A site that mixes greasy side chains, charged groups and bare backbone poses an awkward chemical problem: covering the greasy parts also strips water from their polar neighbours, which then need new partners. The target here, an FeS cluster biogenesis domain-containing protein, presented such a surface to a 64-residue minibinder. All structures and effects on binding were computed rather than measured, and may be mistaken.

Target sequence: MLTLTPSASTVVKEIVDRSGAPAGAGLRIDTEDAAGTEFGVAIAPAPEERDSVVEQEGARVYLAENAAKALDDKTLDAHVAEDGRVAFDILPQRV

Starting binder: SNGYEADYYVIKIKRDDGSYKYILVAFFRFKGEWLFFAQQVSDSPDDWEFEVDDYGNARWRRKQ

Predicted starting complex, target first:
């Protein structure tokens, strides 16, 4: 299942908190392309019925069924890029 | 150049062929509220800049 680094958990929580969404909101990741490599991201007020829930260190990530499968062996990491922008990387848990 | 308060994020997604897609995220302030906008692009994040019109409509626009 998808895991978050401490940095990613911090940033996800910050994004959701700043959105003004109600308690229980999370960052929702889905995929609708046939290859399972096209991801969408949104703030969701609650998980959908078939979503997987990743809750780690106060961060909530909701994964649509296809996204959960695509990210099963992955880790979400976050860092400050060279231009000062926060960037997320999707990394294998084992390389 | 745009004069609005915003934070920017990028989500980097590796495709099966080894290329990348990116989700460009902006969390921006408009008329006292914080709004979220995301747009998927197939090329470098550095080629795009975020803009908001006078009505609060947001987009990532390719740099000239």
């Amino acid at each position: 299942m998808l895991t978050l680094t401490p940095s990613a958990s911090t940033v996800v929580k910050e994004i959701v908190d700043r959105s003004g969404a109600p308690a229980g909101a999370g960052l929702r990741i889905d995929t609708e392309d046939a290859a399972g490599t096209e991801f969408g991201v949104a703030i969701a007020p609650a998980p959908e019925e078939r979503d997987s829930v990743v809750e780690q260190e106060g961060a909530r990530v909701y994964l649509a069924e296809n996204a959960a499968k695509a990210l099963d062996d992955k880790t979400l990491d976050a860092h400050v890029a060279e231009d000062g922008r926060v960037a997320f990387d999707i990394l294998p848990q084992r390389v | 150049s745009n004069g609005y308060e915003a934070d920017y994020y990028v989500i980097k997604i590796k495709r099966d062929d080894g290329s990348y897609k990116y989700i460009l995220v902006a969390f921006f302030r408009f008329k006292g509220e914080w709004l979220f906008f995301a747009q998927q692009v197939s090329d470098s994040p550095d080629d795009w800049e975020f803009e908001v019109d006078d009505y609060g409509n947001a987009r990532w626009r390719r740099k000239q």

Each design was made by swapping residues in the parent sequence, meaning the best binder up to that point. The starting binder could not be placed reliably on the target, so it had no trustworthy contacts.

Glutamine in place of the binder's Tyr9, together with methionine in place of Arg15, gave a poorer predicted binder. The first strand lost an aromatic ring and a positive charge at once. With no dependable pose before or after, neither swap could be singled out.

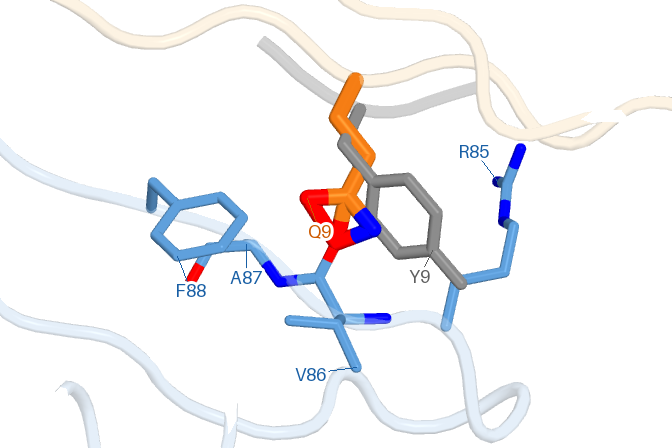
Glutamine (orange) in place of Tyr9 (gray), with target residues Arg85 to Phe88 (blue) and the old binder laid onto the new pose. Throughout, dashed lines are the polar contacts of just the one model drawn; only those that persist from model to model count as bonds in the text.

Glycine in place of Asp7, also on the binder's first strand, was expected to reduce affinity. The pose stayed uncertain. Losing the carboxylate may have mattered, as may the flexibility that glycine brings to a strand.

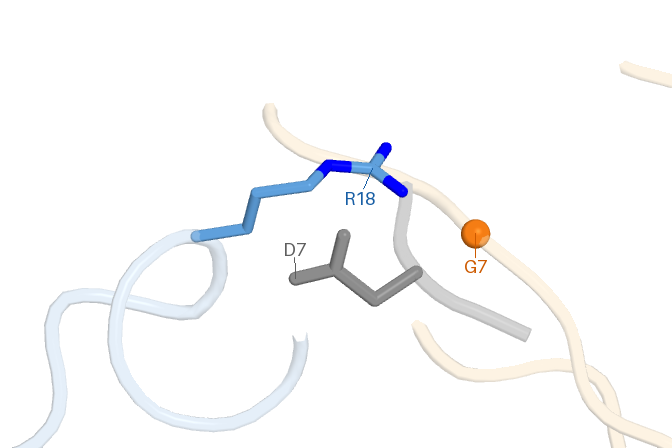
Glycine in place of Asp7, with target Arg18 and the old binder laid onto the new pose.

With tryptophan in place of Ile11 and glutamate in place of Phe27, the modelled interface deteriorated. The binder's first strand gained bulk while its second traded a nonpolar ring for a charge, and no reliable contacts showed which was responsible.

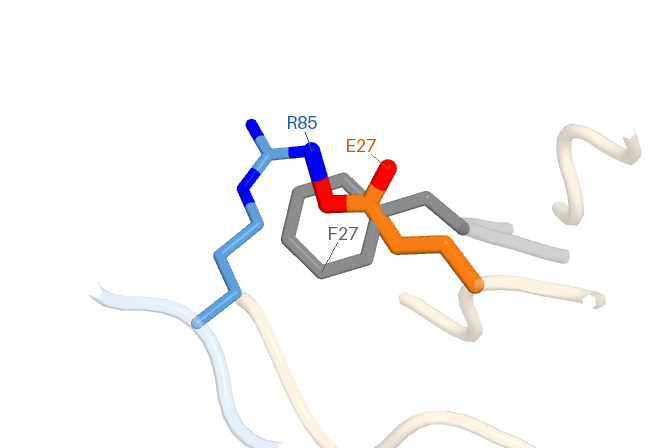
Glutamate in place of Phe27, with target Arg85 and the old binder overlaid on the new pose.

A design with tryptophan in place of Tyr8 and phenylalanine in place of Ile23 was a poorer predicted binder. Larger aromatic side chains on the binder's first and second strands offered more surface to bury, yet its position on the target remained unresolved.

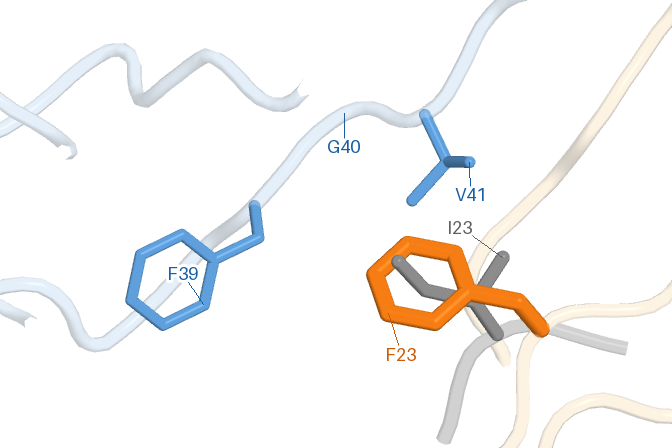
Phenylalanine in place of Ile23, with target Phe39, Gly40 and Val41.

Alanine in place of the binder's Val10 left predicted affinity about the same. Valine generally suits a strand better than alanine, but trimming it made no evident difference while the binder lacked a settled pose.

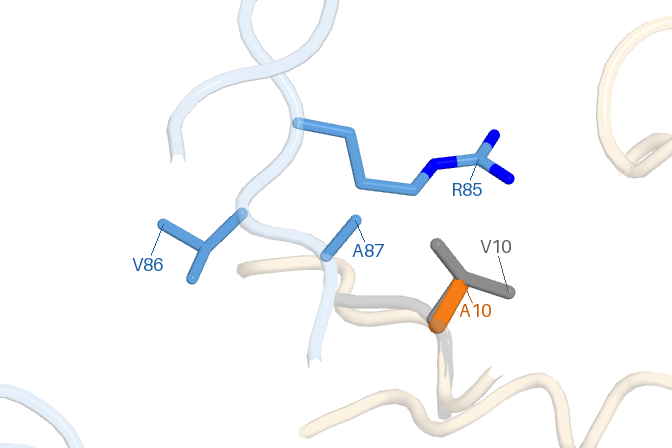
Alanine in place of Val10, with target Arg85, Val86 and Ala87.

Arginine in place of Asp16 made little difference to the modelled interface. This reversed a charge in a binder loop, and the placement stayed as doubtful as before.

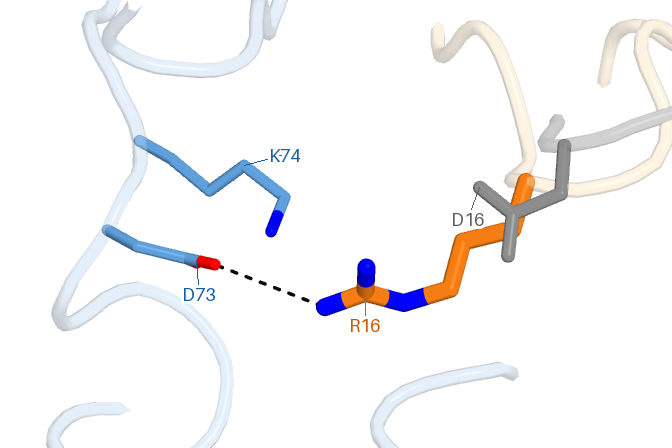
Arginine in place of Asp16, with target Asp73 and Lys74 and the old binder laid onto the new pose.

Tyrosine in place of Phe27, combined with valine in place of Gln40, was expected to reduce affinity. The binder's second strand gained a hydroxyl and its third lost an amide capable of hydrogen bonding. No credible pose emerged to separate their effects.

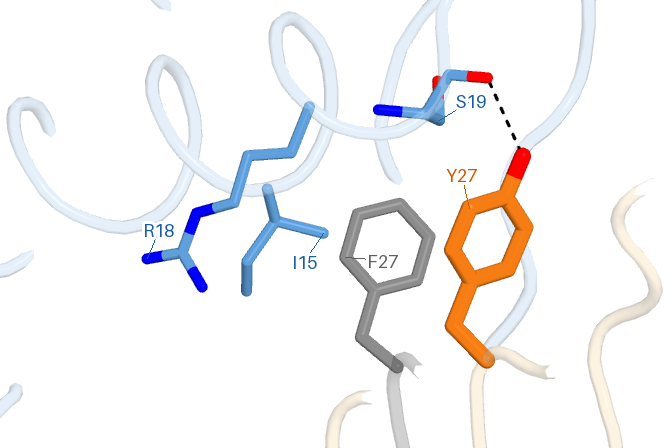
Tyrosine in place of Phe27, with target Ile15, Arg18 and Ser19.

Putting valine in place of Phe36 gave a comparable predicted binder. This third-strand position stayed hydrophobic but shrank. Since neither version docked convincingly, the tie said little about what the ring might do in a well-formed interface.

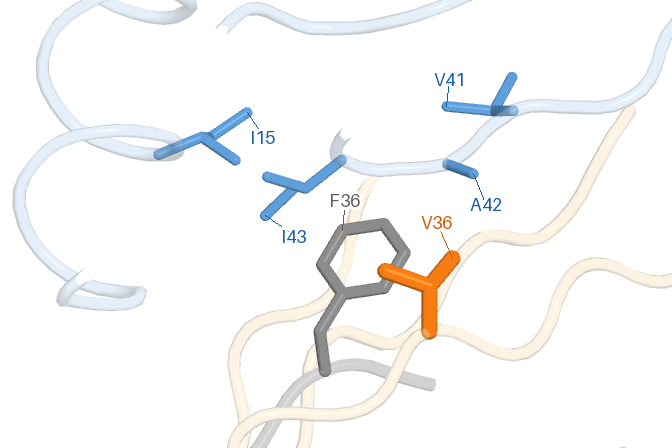
Valine in place of Phe36, with target Ile15, Val41, Ala42 and Ile43.

With tyrosine in place of Leu24, on the binder's second strand, the modelled interface deteriorated. Tyrosine is bulkier and more polar than leucine, but there were no dependable contacts to explain the result.

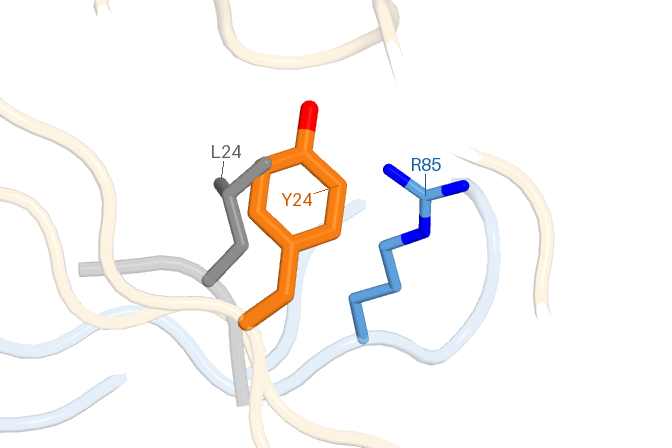
Tyrosine in place of Leu24, with target Arg85.

Serine in place of Asp16 was expected to leave affinity essentially unchanged. The pose was again uncertain. Acidic, basic and small neutral residues had now fared alike, suggesting that charge at this binder loop position mattered little in the starting sequence.

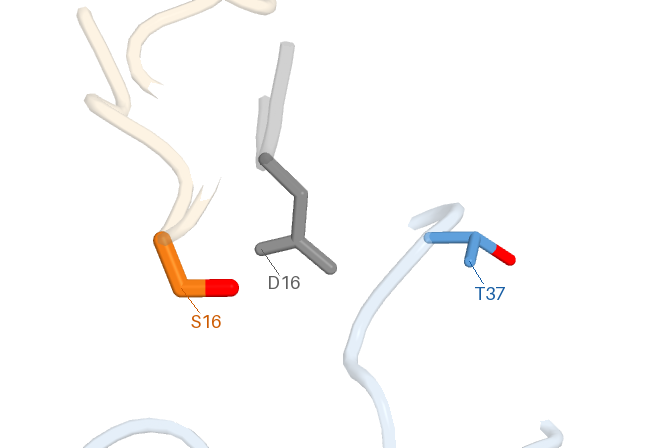
Serine in place of Asp16, with target Thr37.

Proline in place of the binder's Asp7 produced a poorer predicted binder, still without a reliable pose. Like glycine, proline removed the negative charge and often fits a strand badly, so either property could have accounted for both results.

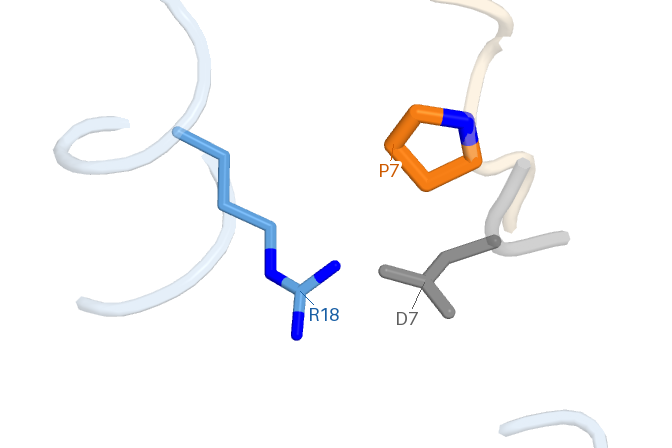
Proline in place of Asp7, with target Arg18.

Leucine in place of Phe27 was expected to enhance affinity, and this design became the parent sequence. The binder now took a well-defined position, with its new leucine resting against Arg18 and Ser19 on the target's helix. A smaller, nonpolar side chain probably fitted there more easily than the ring. Glutamate and tyrosine had each come with a second swap, so they were less clean tests of this position.

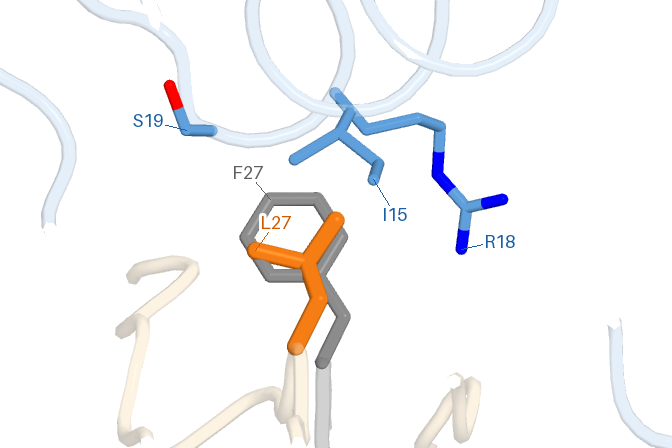
Leucine in place of Phe27, with target Ile15, Arg18 and Ser19.

With glycine in place of the binder's Tyr9, the modelled interface deteriorated sharply. The tyrosine had nestled between the target's helical Val11 and Ile15 and its strand residues Val86 and Phe88. Without it the binder could no longer be placed reliably, presumably because glycine left that hydrophobic patch uncovered and loosened the binder's strand.

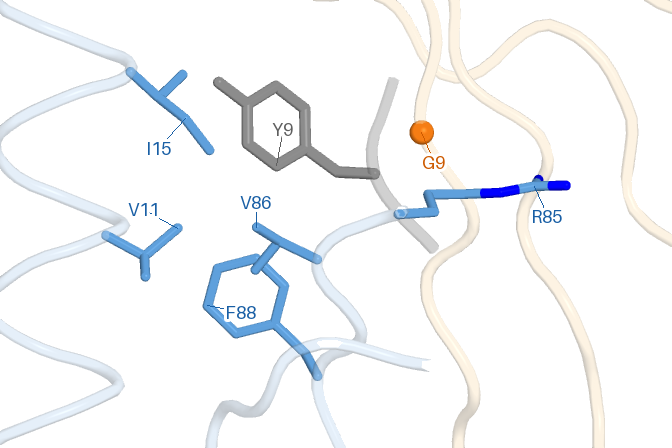
Glycine in place of Tyr9, laid onto the earlier design's pose, with target Val11, Ile15, Val86 and Phe88.

Phenylalanine in place of Tyr9 and lysine in place of Gln40 together made a poorer predicted binder, and the pose became uncertain. Phenylalanine kept the ring that had covered the hydrophobic patch but lacked its hydroxyl. The binder's Gln40 had hydrogen-bonded to the backbone of target Thr37 and Phe39 while leaning on Glu38, an arrangement that a longer, charged lysine might not reproduce. Either swap could have caused the decline.

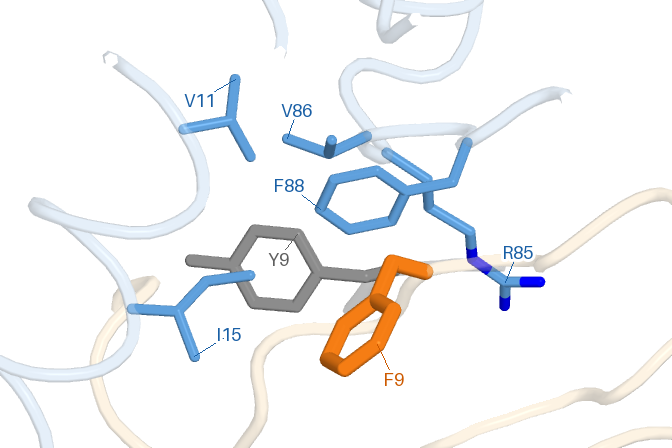
Phenylalanine in place of Tyr9, with target Val11, Ile15, Val86 and Phe88.

Glutamate in place of the binder's Asp7 left predicted affinity about level and was not carried forward. Both acids formed a salt bridge with target Arg18. The longer glutamate also lay against that arginine, while binder Ile13 lost contact with target Ile90. Alongside the glycine and proline results, this suggested that an acid was useful here and its length secondary.

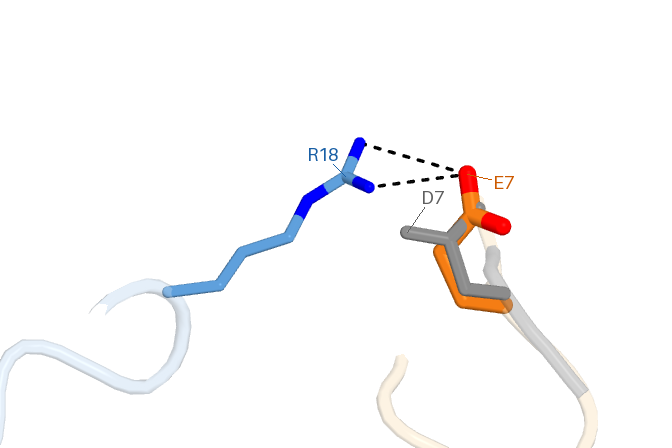
Glutamate in place of Asp7, with target Arg18.

Proline in place of the binder's Lys14 gave a far better predicted binder, which became the parent sequence. Both residues only grazed target Ile90. Elsewhere, salt bridges appeared from binder Lys12 to target Asp89 and from binder Lys21 to target Glu38, while target Ile90 lost its backbone hydrogen bond to Lys12 and its packing with binder Ile11 and Ile13. These mixed changes did not explain so large a gain. Proline may have stiffened this end of the first strand in a useful shape.

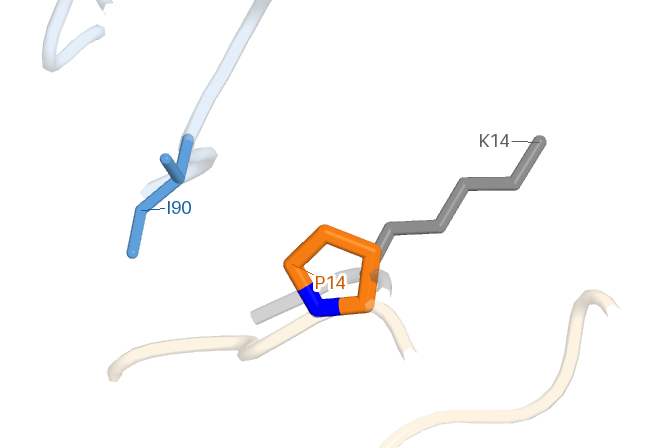
Proline in place of Lys14, with target Ile90.

With arginine in place of Lys12 and tyrosine in place of Ser42, the modelled interface improved, and both swaps entered the parent sequence. Binder Arg12 kept lysine's salt bridge to target Asp89 and its backbone pairing with Phe88, and added backbone pairing with Ile90. In a binder loop, Tyr42 hydrogen-bonded to the backbone of target Thr37, whereas serine had made no lasting contact.

Binder Glu5 also gained a salt bridge to target Arg18, binder Asp7 packed against that arginine, and Pro14 settled against target Ile90. Target Glu38, however, lost its salt bridge to binder Lys21 and its hydrogen bond to Gln40. Better anchoring to the target's backbone was a plausible cause of the gain, but neither swap could claim it alone.

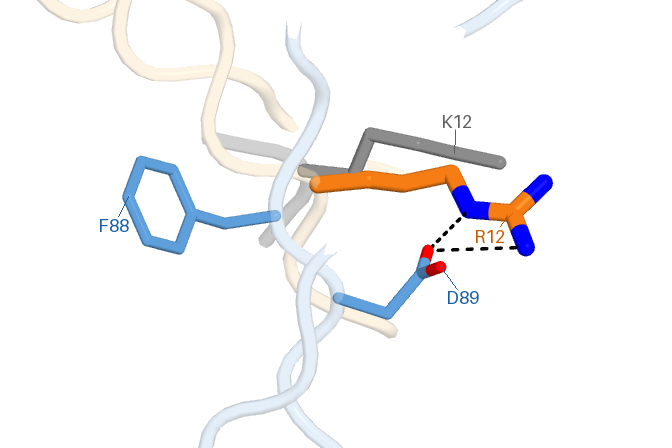
Arginine in place of Lys12, with target Phe88 and Asp89.

Arginine in place of the binder's Phe36 was expected to reduce affinity greatly. The ring had sat among the target's Ile15, Leu27, Val41, Ala42 and Ile43, and with arginine no reliable pose remained. Burying a charge among such nonpolar residues was probably too costly. The earlier, neutral valine swap had preserved hydrophobic character, although in a binder with no settled pose to lose.

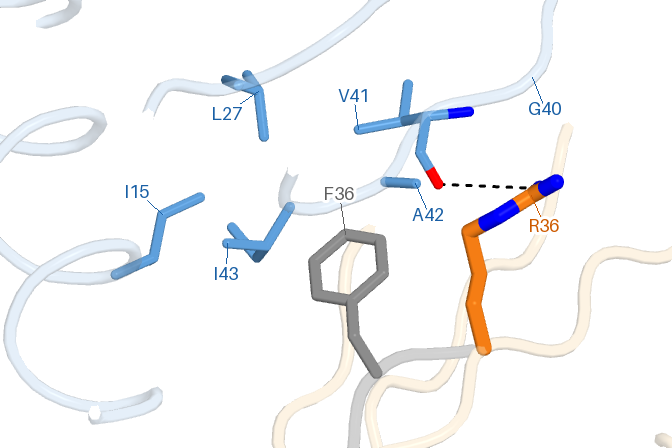
Arginine in place of Phe36, with target Ile15, Leu27 and Gly40 to Ile43.

Leucine in place of the binder's Lys21 yielded a poorer predicted binder and was set aside. From the second strand, lysine had lain against target Phe39 and hydrogen-bonded to the backbone of Gly36 and Thr37. Leucine kept only the packing. Binder Ile11 gained contact with target Val41, but target Arg18 lost its salt bridge to binder Glu5 and its packing with Asp7. Lysine seemed to suit this target loop because it offered both a hydrocarbon stem and a polar tip.

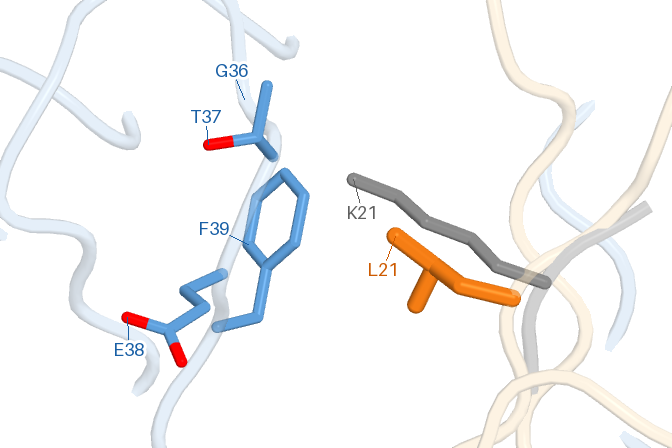
Leucine in place of Lys21, with target Gly36, Thr37, Glu38 and Phe39.

The best design overall carried arginine in place of Lys12, proline in place of Lys14, leucine in place of Phe27 and tyrosine in place of Ser42. It was a far better predicted binder than the start, with a confidently modelled interface.

Final binder: SNGYEADYYVIRIPRDDGSYKYILVALFRFKGEWLFFAQQVYDSPDDWEFEVDDYGNARWRRKQ

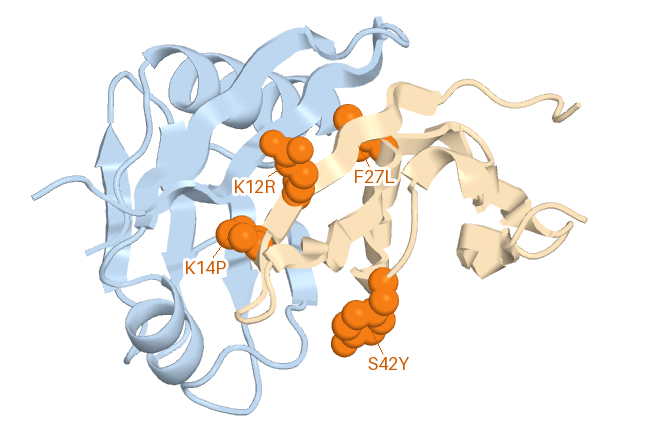
The whole final complex, with the target pale blue, the binder pale orange and side chains that differ from the start as orange spheres.

The predictions favored a binder whose first strand paired with a target strand, with the backbones of binder Val10 and Arg12 hydrogen-bonded along target Val86, Phe88 and Ile90, and with proline at binder position 14. Beside this lay a hydrophobic centre. Binder Tyr9 covered target Val11, Ile15, Val86 and Phe88, while binder Phe36 covered the patch around target Val41 and Ile43, supported by the binder's Ile11, Ile13, Ile23 and Ala38. Against the target's helix, where binder Trp34 also rested, leucine was preferred to phenylalanine at position 27.

Around that centre, the predictions favored matched polar groups: an acid at binder position 7, joined by Glu5, for target Arg18, and a basic residue at position 12 for target Asp89. The backbone of the target's Gly36 to Phe39 loop was served by the hydrogen-bonding side chains of binder Lys21, Gln40 and Tyr42, though only Lys21 was tested alone. The swaps to avoid, by these predictions, were those that put glycine or proline at position 7, stripped the side chain from position 9, removed the polar tip at position 21 or placed a positive charge at position 36.